The target is a fluoroacetyl-CoA-specific thioesterase-like domain-containing protein; the sequence here may be one domain of it. Enzymes with this specificity are known for breaking down fluoroacetyl-CoA, a toxic metabolite. The binder is a nanobody of 114 residues. Every structure below is a computer model, and every binding outcome is a prediction computed from such models, not a laboratory measurement.

Target sequence: MSLEIGTKATIDYKVLNKDLAANLQISKDDAFPEVFATARMVALMECSAAKMMLPLLKDGELSVGVEVNIKHLAPTLEGDTAISTATFVGMEGKLFKFEIEVVDSGGVIGNGTHTRAIVSNERLMNGAKKRVEK

Starting binder sequence: DVQLQESGGGLVQAGGSLRLSCAASGSISKFFEMGWWRQAPGKEREFVARIYVNGKKTLADSVKGRFTISIDSAENTLALQMNRLKPEDTAVYYCFASGAGSYWGQGTQVTVSS

Modelled complex:
């Protein structure tokens, strides 16, 4: 089973309070506006690409992001729907390459490229533990 | 622009069967995925079953073994065969298709009486 170049998948996502930049503080001095956070738009973009890889995964496999290169072009308020459409554009070795566009009720809010790999979940989790073991 | 129309809902006794159908105004072969979601009163819409363009099917755990999803390419329809229905299956069932865009049907009521 394989993806055909040009295949598209779309996710419609309602922006919730938890998705606002104002709620993604890392330090106490962070102050961000009450609009859809860039990090959350990236998560949505990743999910739209990952959706296309779901039917290719064997038991015990997941996809993971390798590269994200995007622009966030317009702000979206809580309650609006962000719609992410990923297009499969080919392989780089074993890596799946995608172009992704996000729109809201006002038009395009972001776009970019994204690369994903298929991994064994067990091997990934074991490797992460080994990286920090003595 | 694609329109989806569900049919086959109704009232059925627990243990019974229903077959839902979803007709599409455009070719269903262009979608990456098609499926069924359902919404009971006061609850969020939840996934029921999905079929991908490569033929792979996924069903929610709550309906595995009871529901079967299929596509009839000649009739350009998506179907959901629902067997051994339970009162908990009572909901509005929505046809869904996704590809270059996302499309929802208007829903069909399924009511399972005890």
């Amino acid at each position: 089973m394989s993806l055909e170049i040009g295949t598209k998948a779309t996710i419609d996502y309602k922006v919730l309070n938890k998705d606002l930049a104002a709620n993604l503080q890392i330090s106490k001095d962070d102050a961000f506006p009450e609009v859809f956070a860039t990090a959350r738009m990236v998560a949505l973009m990743e999910c739209s690409a990952a959706k296309m890889m779901l039917p290719l995964l064997k038991d015990g496999e997941l996809s993971v992001g390798v590269e994200v290169n995007i622009k966030h072009l317009a702000p979206t308020l809580e309650g609006d729907t962000a719609i992410s459409t990923a297009t499969f554009v080919g392989m780089e070795g074993k890596l799946f390459k995608f172009e992704i566009e996000v729109v809201d009720s006002g038009g395009v809010i972001g776009n970019g490229t994204h690369t994903r790999a298929i991994v064994s979940n067990e091997r990934l989790m074991n490797g992460a533990k080994k990286r920090v073991e003595k | 622009d694609v329109q989806l129309q569900e049919s086959g809902g109704g009232l059925v006794q627990a243990g019974g069967s229903l077959r839902l159908s979803c007709a599409a105004s455009g070719s269903i072969s262009k979608f990456f995925e098609m499926g069924w979601w359902r919404q009971a009163p006061g609850k969020e819409r939840e996934f029921v079953a999905r079929i991908y363009v490569n033929g792979k099917k996924t069903l929610a755990d709550s309906v595995k073994g009871r529901f079967t999803i299929s596509i009839d390419s000649a009739e350009n329809t998506l179907a959901l065969q629902m067997n051994r229905l339970k009162p908990e299956d009572t909901a509005v069932y929505y046809c869904f298709a996704s590809g270059a865009g996302s499309y929802w049907g208007q829903g069909t009521q399924v009511t399972v009486s005890s």

Residues are numbered sequentially along each chain as shown, not by an antibody scheme.

The target site has three parts. One is greasy: M1, L3 and L57 in loops, with M52, P55 and L56 in helices. Another is a strand running from T7 to D12, where the backbone can form hydrogen bonds. The third is charge: K8 and K51 are positive, E4 and D12 negative.

In the starting model, binder F32 (CDR1) rests on target T7, A9, K51, M52 and P55, while neighboring E33 forms a salt bridge with K51. In CDR2, Y52 and K56 lie against P55, K56 also hydrogen-bonds to the backbone of L57, and N54 touches M1. In CDR3, the S98 side chain and the G99 backbone each hydrogen-bond to T10.

Each step below mutates the parent sequence, meaning the best design so far. A mutant predicted to bind better becomes the new parent; otherwise the parent stays.

## Step 1: S98D and S102N

Is this nanobody a worse binder after S98D and S102N, both in CDR3, than the parent sequence is?

No, it is predicted to bind better, and both mutations are carried forward. S98 only hydrogen-bonds to the T10 backbone. D98 keeps that bond, rests on A9 and T10, and adds a salt bridge with K51. S102 makes only faint contact with T10 and D12, whereas N102 sits firmly against both and hydrogen-bonds to D12. A likely reason is the new negative charge facing K51, though the two mutations are not separated.

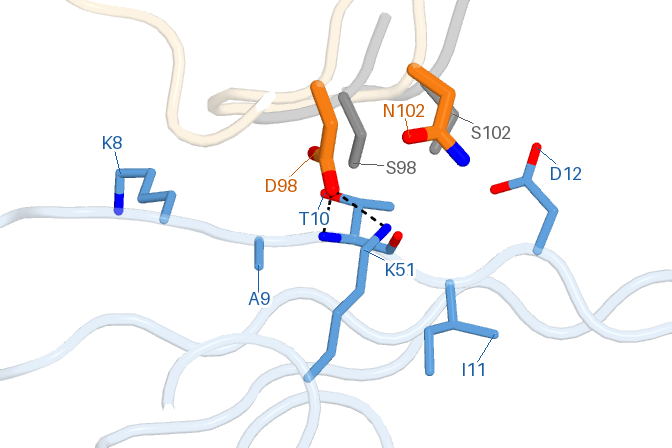
Close-up of S98D and S102N, with the old side chains gray, the new ones orange and target residues K8, A9, T10, I11, D12 and K51 blue. Here and below, any dashes link polar atoms that lie close in one sampled model; a bond that most other predictions lack is treated as absent in the text.

## Step 2: K56F and G99Q

Are K56F in CDR2 and G99Q in CDR3 likely to make the binder stickier toward the target?

No, likely far less sticky, so the parent stays. In the parent, K56 lies along P55, and G99 brushes K8, A9 and T10. The mutant has no dependable modelled pose, so its new contacts cannot be read. Perhaps Q99 is too bulky where glycine runs close to the strand, but K56F could equally be to blame.

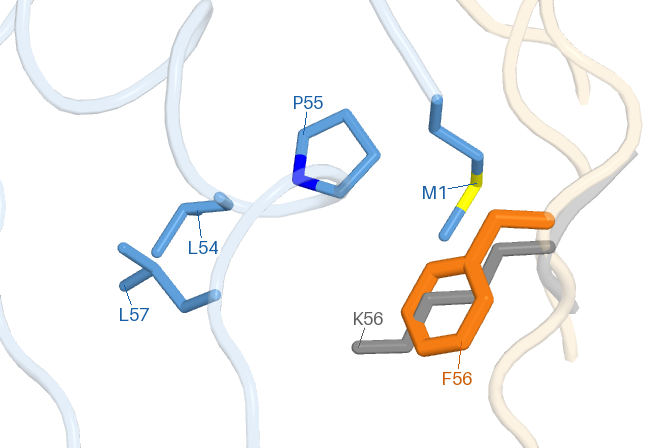
Close-up of K56F, with target residues M1, L54, P55 and L57.

## Step 3: A100V and N102D

Please excuse the basic question, but what do A100V and N102D, both in CDR3, do to affinity for the target?

They are predicted to reduce it greatly, and neither is kept. A100 rests on K8 in the parent, while N102 touches T10 and D12 and hydrogen-bonds to D12. No trustworthy pose emerges for the mutant. N102D swaps a neutral side chain for a negative one beside the target's own D12, which may be unwelcome; A100V cannot be cleared.

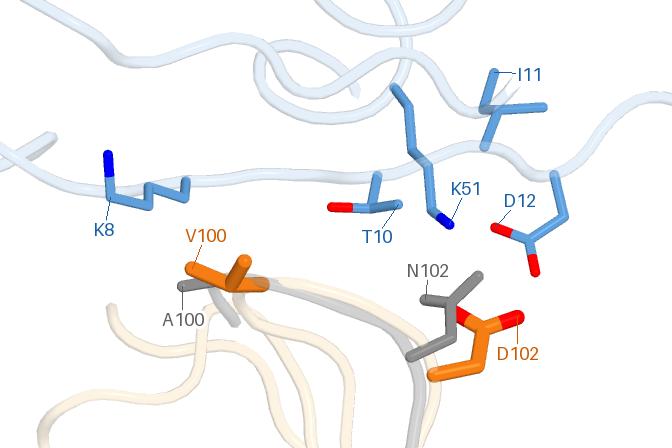
Close-up of N102D and A100V, with target residues K8, T10, I11, D12 and K51.

## Step 4: E33M

Consider E33M in CDR1. Does it raise, lower, or preserve binding to the target?

It is predicted to raise it, and M33 joins the parent sequence. This is surprising at first, because E33 has a salt bridge with K51 and M33 makes no steady contact at all. D98, however, still pairs with K51, so a second acid there may be largely redundant. Elsewhere, the A100 backbone gains a hydrogen bond to T10, while D98 loses its contact with T10's side and N102 its hydrogen bond to D12. As a single mutation, E33M owns this result.

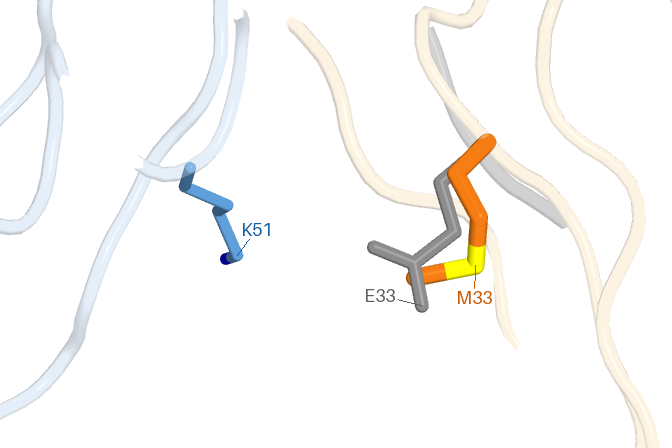
Close-up of E33M, with target residue K51.

## Step 5: K56Q and D98G

What is the expected binding outcome of K56Q in CDR2 together with D98G in CDR3?

Probably much diminished binding; the parent is unchanged. K56 rests on P55. D98 touches A9, hydrogen-bonds to the T10 backbone and holds the salt bridge with K51. The mutant yields no reliable pose. Glycine has no side chain with which to answer K51's charge, a plausible cause, although K56Q may contribute.

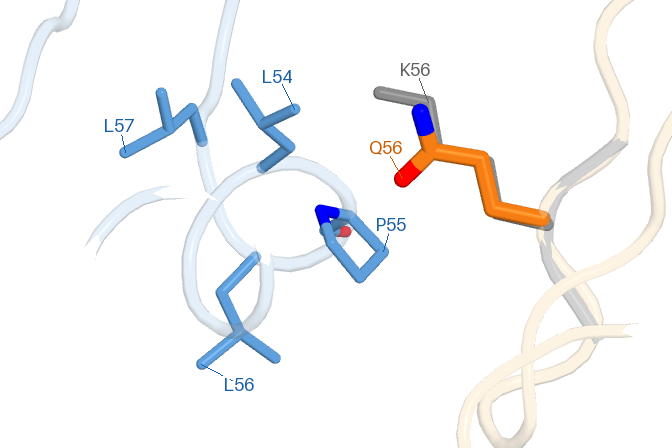
Close-up of K56Q, the variant laid onto the earlier design's pose, with target residues L54, P55, L56 and L57.

## Step 6: D98S and A100D

Is this nanobody a worse binder after D98S and A100D, both in CDR3, than the parent sequence is?

Yes, it is predicted to bind far worse, and the parent stands. Here the mutant can be inspected. S98 still hydrogen-bonds to K51, but the salt bridge, the A9 contact and the bond to the T10 backbone are gone. D100 only grazes K8, T10 and T85, and the A100 backbone bond to T10 disappears. The binder also shifts, and F32 leaves T7. Serine's lack of charge probably weakens the hold on K51, but the share due to A100D is unknown.

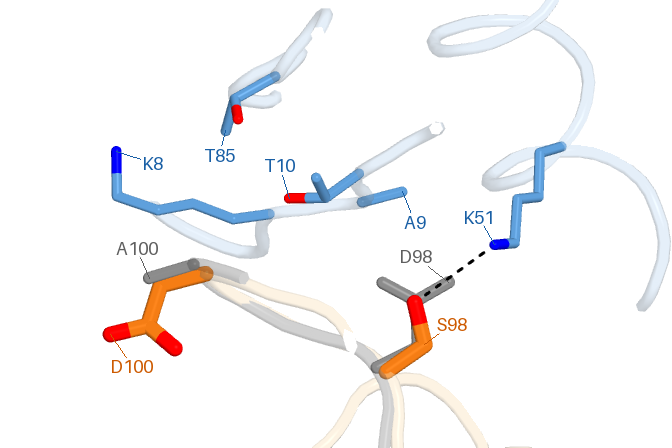
Close-up of D98S and A100D, with target residues K8, A9, T10, K51 and T85.

## Step 7: T58N

Is T58N, in CDR2, likely to make the binder stickier toward the target?

No, its stickiness is likely unchanged, and T58 remains in the parent. Neither T58 nor N58 has a steady contact with the target. Swapping one small, neutral, polar side chain for another away from the interface would be expected to matter little.

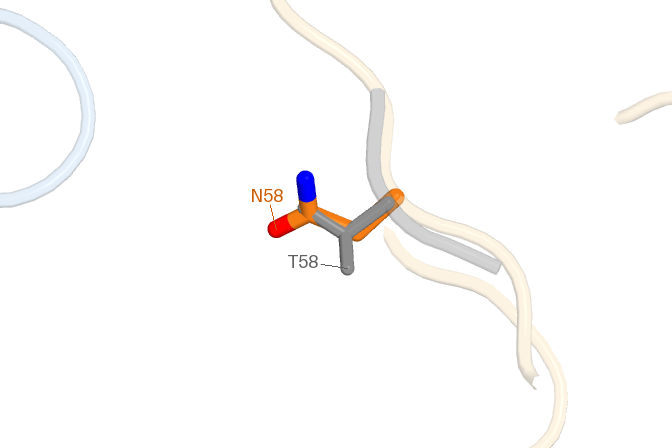
Close-up of T58N, with no target residue close enough to be drawn.

## Step 8: G99R and N102Y

Please excuse the basic question, but what do G99R and N102Y, both in CDR3, do to affinity for the target?

They are predicted to reduce it greatly, so neither is adopted. The parent's G99 makes a backbone hydrogen bond to T10, and N102 lies against the same residue. The mutant has no pose worth trusting. Both new side chains are much larger than the old ones, so crowding against the strand is a reasonable suspicion, without showing which matters more.

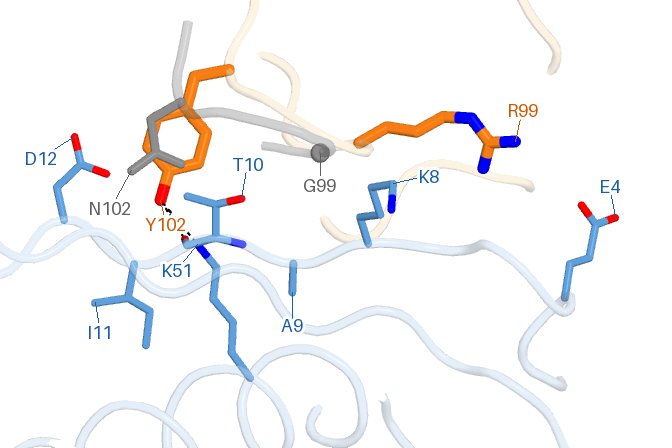
Close-up of N102Y and G99R, with target residues E4, K8, A9, T10, I11, D12 and K51.

## Step 9: T58E and N102D

Consider T58E in CDR2 with N102D in CDR3. Do they raise, lower, or preserve binding to the target?

They are predicted to lower it severely, and the parent is retained. T58 has no steady contact to lose, while N102 rests on T10. The mutant's pose is too uncertain to read. Each mutation adds a negative charge, and the one at 102 falls near D12, but the pair leaves the blame undivided.

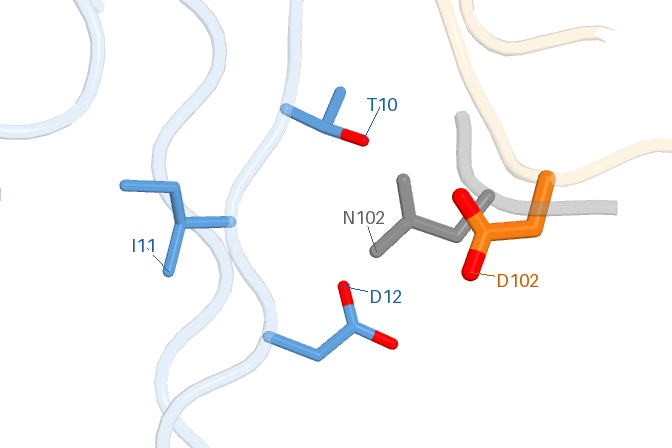
Close-up of N102D, with target residues T10, I11 and D12.

## Step 10: N54W and N102H

What is the expected binding outcome of N54W in CDR2 together with N102H in CDR3?

Probably much diminished binding, so the parent carries on. Yet the mutant gains contacts. N54 touches only M1, whereas W54 covers L3, P55 and L56. H102 stays on T10 and hydrogen-bonds to its backbone, K30 hydrogen-bonds to the backbone of I5, and F32 pairs backbone to backbone with K8. Against this, F32 leaves T7, K56 leaves P55, and A100 loses its backbone bond to T10. Perhaps the large tryptophan displaces its neighbors, but the contacts alone do not account for so large a drop.

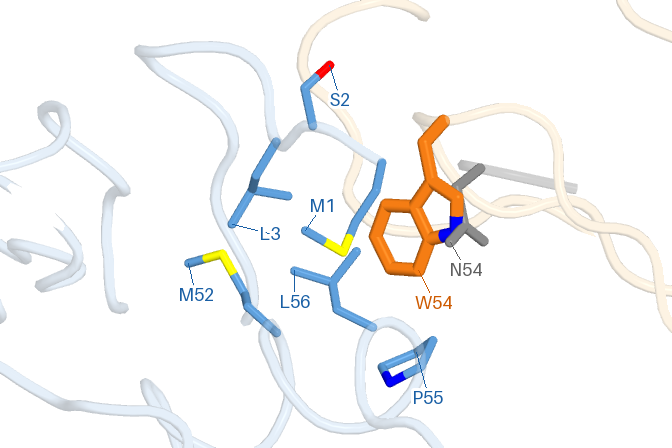
Close-up of N54W, with target residues M1, S2, L3, M52, P55 and L56.

## Step 11: F32E and G101P

Is this nanobody a worse binder after F32E in CDR1 and G101P in CDR3 than the parent sequence is?

Yes, it is predicted to bind far worse, and both mutations are dropped. F32 is the broadest contact in the parent, spanning T7, A9, K51, M52 and P55, and the G101 backbone hydrogen-bonds to T10. The mutant's placement cannot be relied on. A charged glutamate is a poor substitute for a greasy ring against M52 and P55, though G101P may also do harm.

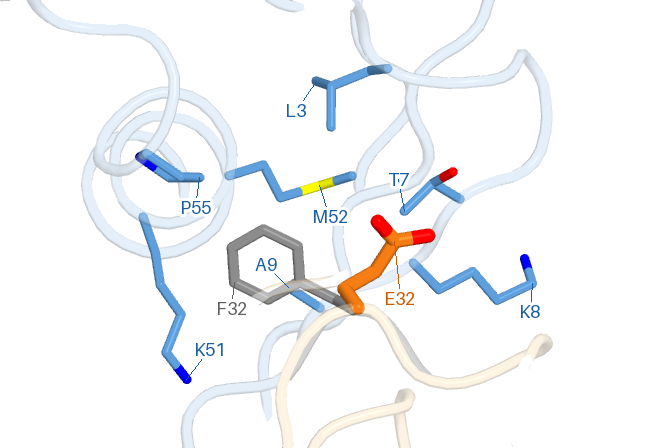
Close-up of F32E, the variant laid onto the earlier design's pose, with target residues L3, T7, K8, A9, K51, M52 and P55.

## Step 12: F32M and N102K

Are F32M in CDR1 and N102K in CDR3 likely to make the binder stickier toward the target?

No, likely far less sticky, and the parent is kept. The same wide F32 contact is at stake, along with N102's contact with T10. Again the model settles on no clear pose. Methionine is greasy but has no aromatic ring, so it may not replace phenylalanine. N102K, which is longer and charged, is an equally open suspect.

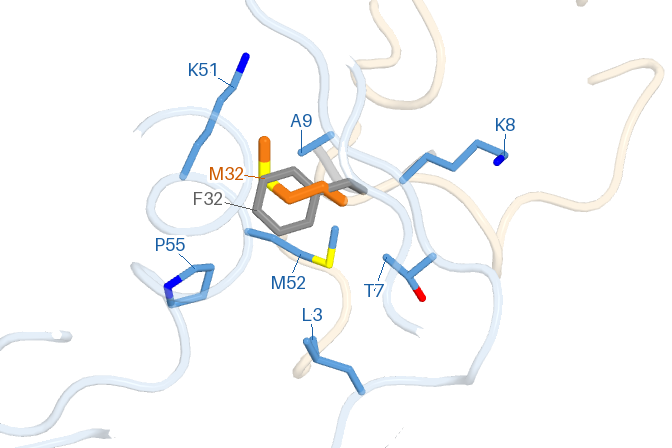
Close-up of F32M, with target residues L3, T7, K8, A9, K51, M52 and P55.

## Step 13: Y52E and N102Q

Please excuse the basic question, but what do Y52E in CDR2 and N102Q in CDR3 do to affinity for the target?

They are predicted to reduce it greatly, leaving the parent as it was. Y52 lies on P55, and N102 rests on T10. The mutant's contacts are undefined for want of a credible pose. E52 replaces an aromatic ring with a charge beside a greasy proline, a likely mismatch. N102Q looks milder, being neutral and only slightly longer, but it is not tested alone.

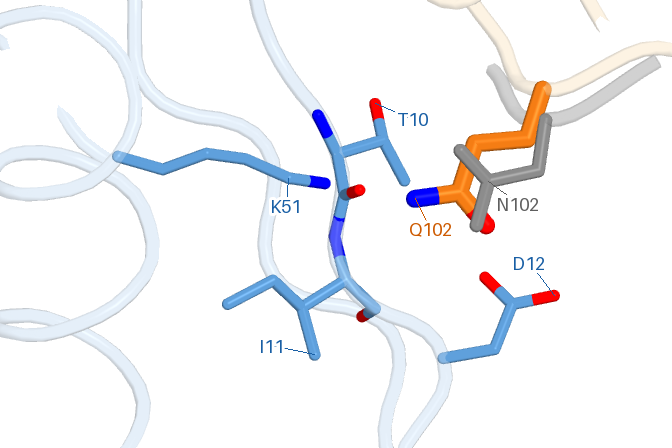
Close-up of N102Q, the variant laid onto the earlier design's pose, with target residues T10, I11, D12 and K51.

## Step 14: T58E and D98N

Consider T58E in CDR2 with D98N in CDR3. Do they raise, lower, or preserve binding to the target?

They are predicted to lower it severely, and the parent is untouched. T58 has no steady contact, while D98 touches A9, hydrogen-bonds to the T10 backbone and pairs with K51. No firm pose is found for the mutant. Asparagine is close to aspartate in size but uncharged, so it cannot form the salt bridge. That fits the drop, with T58E still a possible contributor.

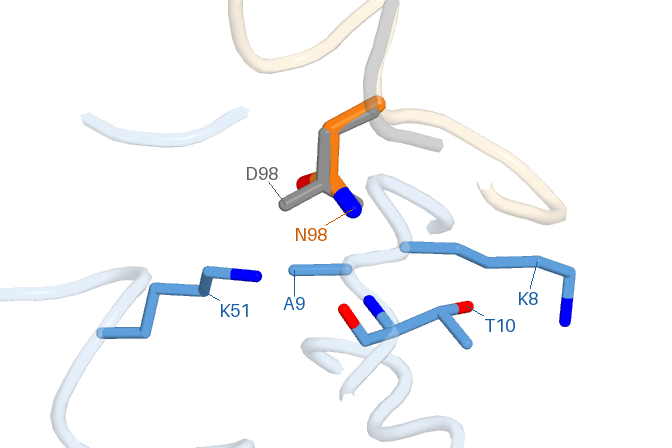
Close-up of D98N, the variant laid onto the earlier design's pose, with target residues K8, A9, T10 and K51.

## Step 15: V53Q and N54M

What is the expected binding outcome of V53Q and N54M, neighbors in CDR2?

Probably improved binding, and both enter the parent sequence. V53 has no steady contact, whereas Q53 hydrogen-bonds to E4 and T7. N54 touches M1 alone, whereas M54 reaches both M1 and P55, and K56 now touches M1 too. A polar side chain meeting polar residues and a greasy one meeting greasy residues is a sensible explanation, but the two gains cannot be divided.

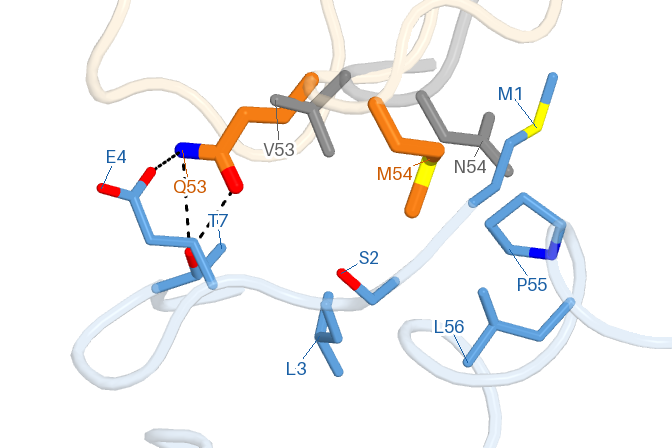
Close-up of N54M and V53Q, with target residues M1, S2, L3, E4, T7, P55 and L56.

## Step 16: Y52H and G99D

Is this nanobody a worse binder after Y52H in CDR2 and G99D in CDR3 than the parent sequence is?

Yes, it is predicted to bind far worse, and the parent holds. Y52 rests on P55. G99 pairs backbone to backbone with A9 and makes another backbone hydrogen bond to T10. The mutant lacks a convincing pose. Any side chain at 99 may intrude where the two backbones meet, although Y52H could also be costly.

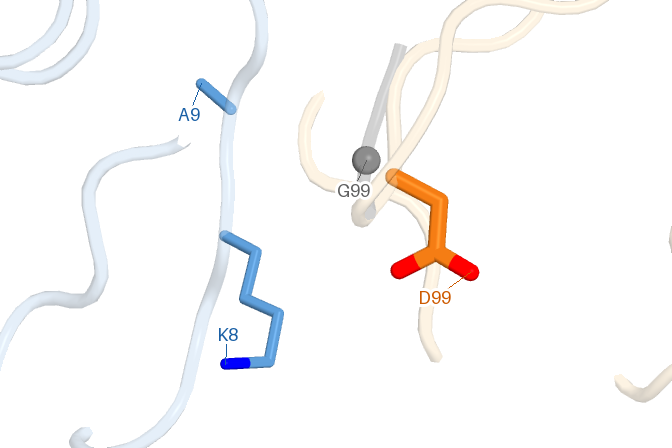
Close-up of G99D, the variant laid onto the earlier design's pose, with target residues K8 and A9.

## Step 17: F32Y and Y52M

Are F32Y in CDR1 and Y52M in CDR2 likely to make the binder stickier toward the target?

No, likely far less sticky, so neither is kept. F32 now touches L3 as well as T7, A9, K51, M52 and P55, and Y52 still lies on P55. The mutant's pose is unresolved. F32Y keeps the ring but adds a polar hydroxyl, perhaps awkward in a greasy contact, while Y52M removes a ring. Either could matter.

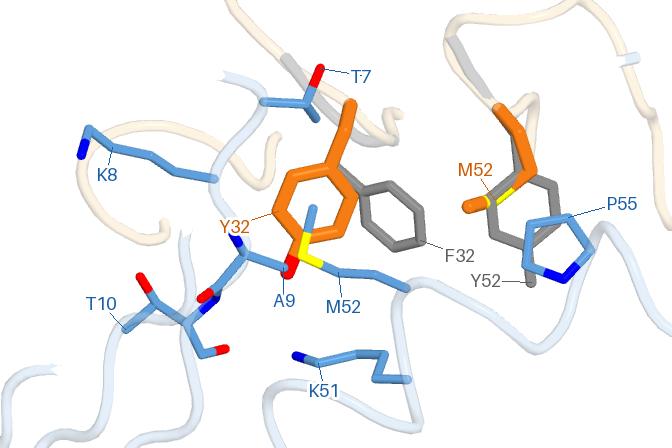
Close-up of F32Y and Y52M, the variant laid onto the earlier design's pose, with target residues T7, K8, A9, T10, K51, M52 and P55.

## Step 18: G101Y

Please excuse the basic question, but what does G101Y, in CDR3, do to affinity for the target?

It is predicted to reduce it, plainly but less drastically than many of the mutants above, and G101 stays. The G101 backbone hydrogen-bonds to T10, while Y101 barely meets that residue. N102 also loses its side-chain hydrogen bond to the T10 backbone. The bulk of tyrosine probably disturbs this close stretch, and here no second mutation shares the blame.

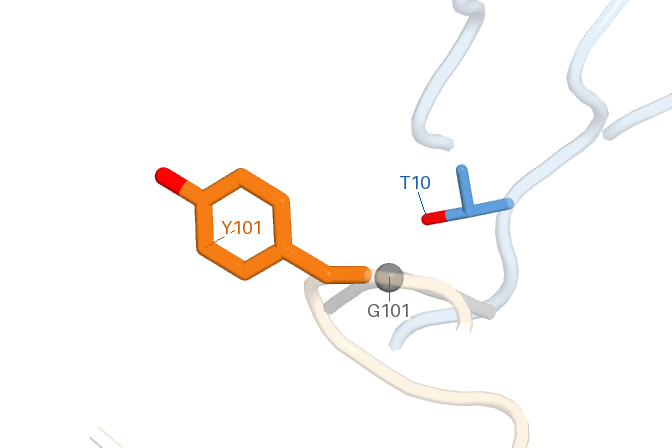
Close-up of G101Y, with target residue T10.

## The final design

The best design is the parent sequence that emerges from step 15, carrying E33M, V53Q, N54M, S98D and S102N. It is predicted to bind far better than the starting binder, through an interface modelled with confidence.

Final binder sequence: DVQLQESGGGLVQAGGSLRLSCAASGSISKFFMMGWWRQAPGKEREFVARIYQMGKKTLADSVKGRFTISIDSAENTLALQMNRLKPEDTAVYYCFADGAGNYWGQGTQVTVSS

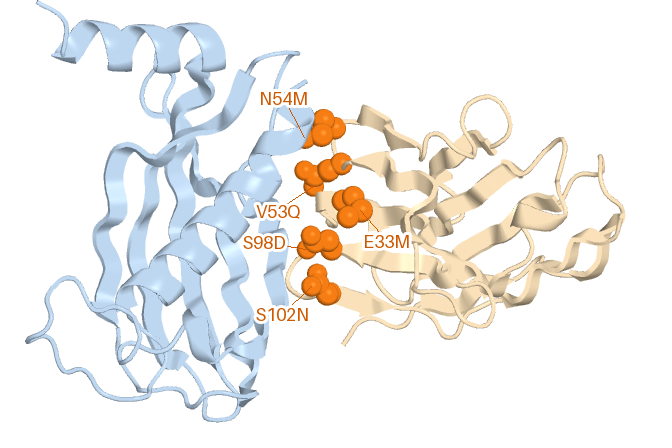
The whole final complex, with the target pale blue, the binder pale orange and the side chains that differ from the start shown as orange spheres.

## What this target wants from a binder

The predictions favor a greasy aromatic anchor at 32, set over L3, T7, A9, K51, M52 and P55. Glutamate, methionine and tyrosine all fare badly there, though always with a partner mutation. Y52 on P55 also looks worth keeping, with the same caveat for its replacements E, H and M.

They favor one well-placed acid for K51. D98 fills that role, and its replacements G, S and N all lose the charge and appear only in failing pairs. E33 can give way to methionine, a result that stands on its own.

Along the T10 strand, the predictions favor a slim CDR3. G99 and G101 bond through their backbones, so side chains there are best avoided; the evidence is direct for G101Y and shared for the rest. A100 is best left small, since V and D both sit in failing pairs. At 102, compact, neutral asparagine is favored: D, Y, H, K and Q all come in mutants that do far worse, but never alone.

In CDR2, a polar Q53 for E4 and T7 beside a greasy M54 for M1 and P55 is favored as a pair. Tryptophan at 54 gains contacts yet fails in company with N102H. K56 seems best kept, since F and Q both appear in failing pairs. Position 58 carries no contact: asparagine is neutral there, and glutamate is unproven but suspect.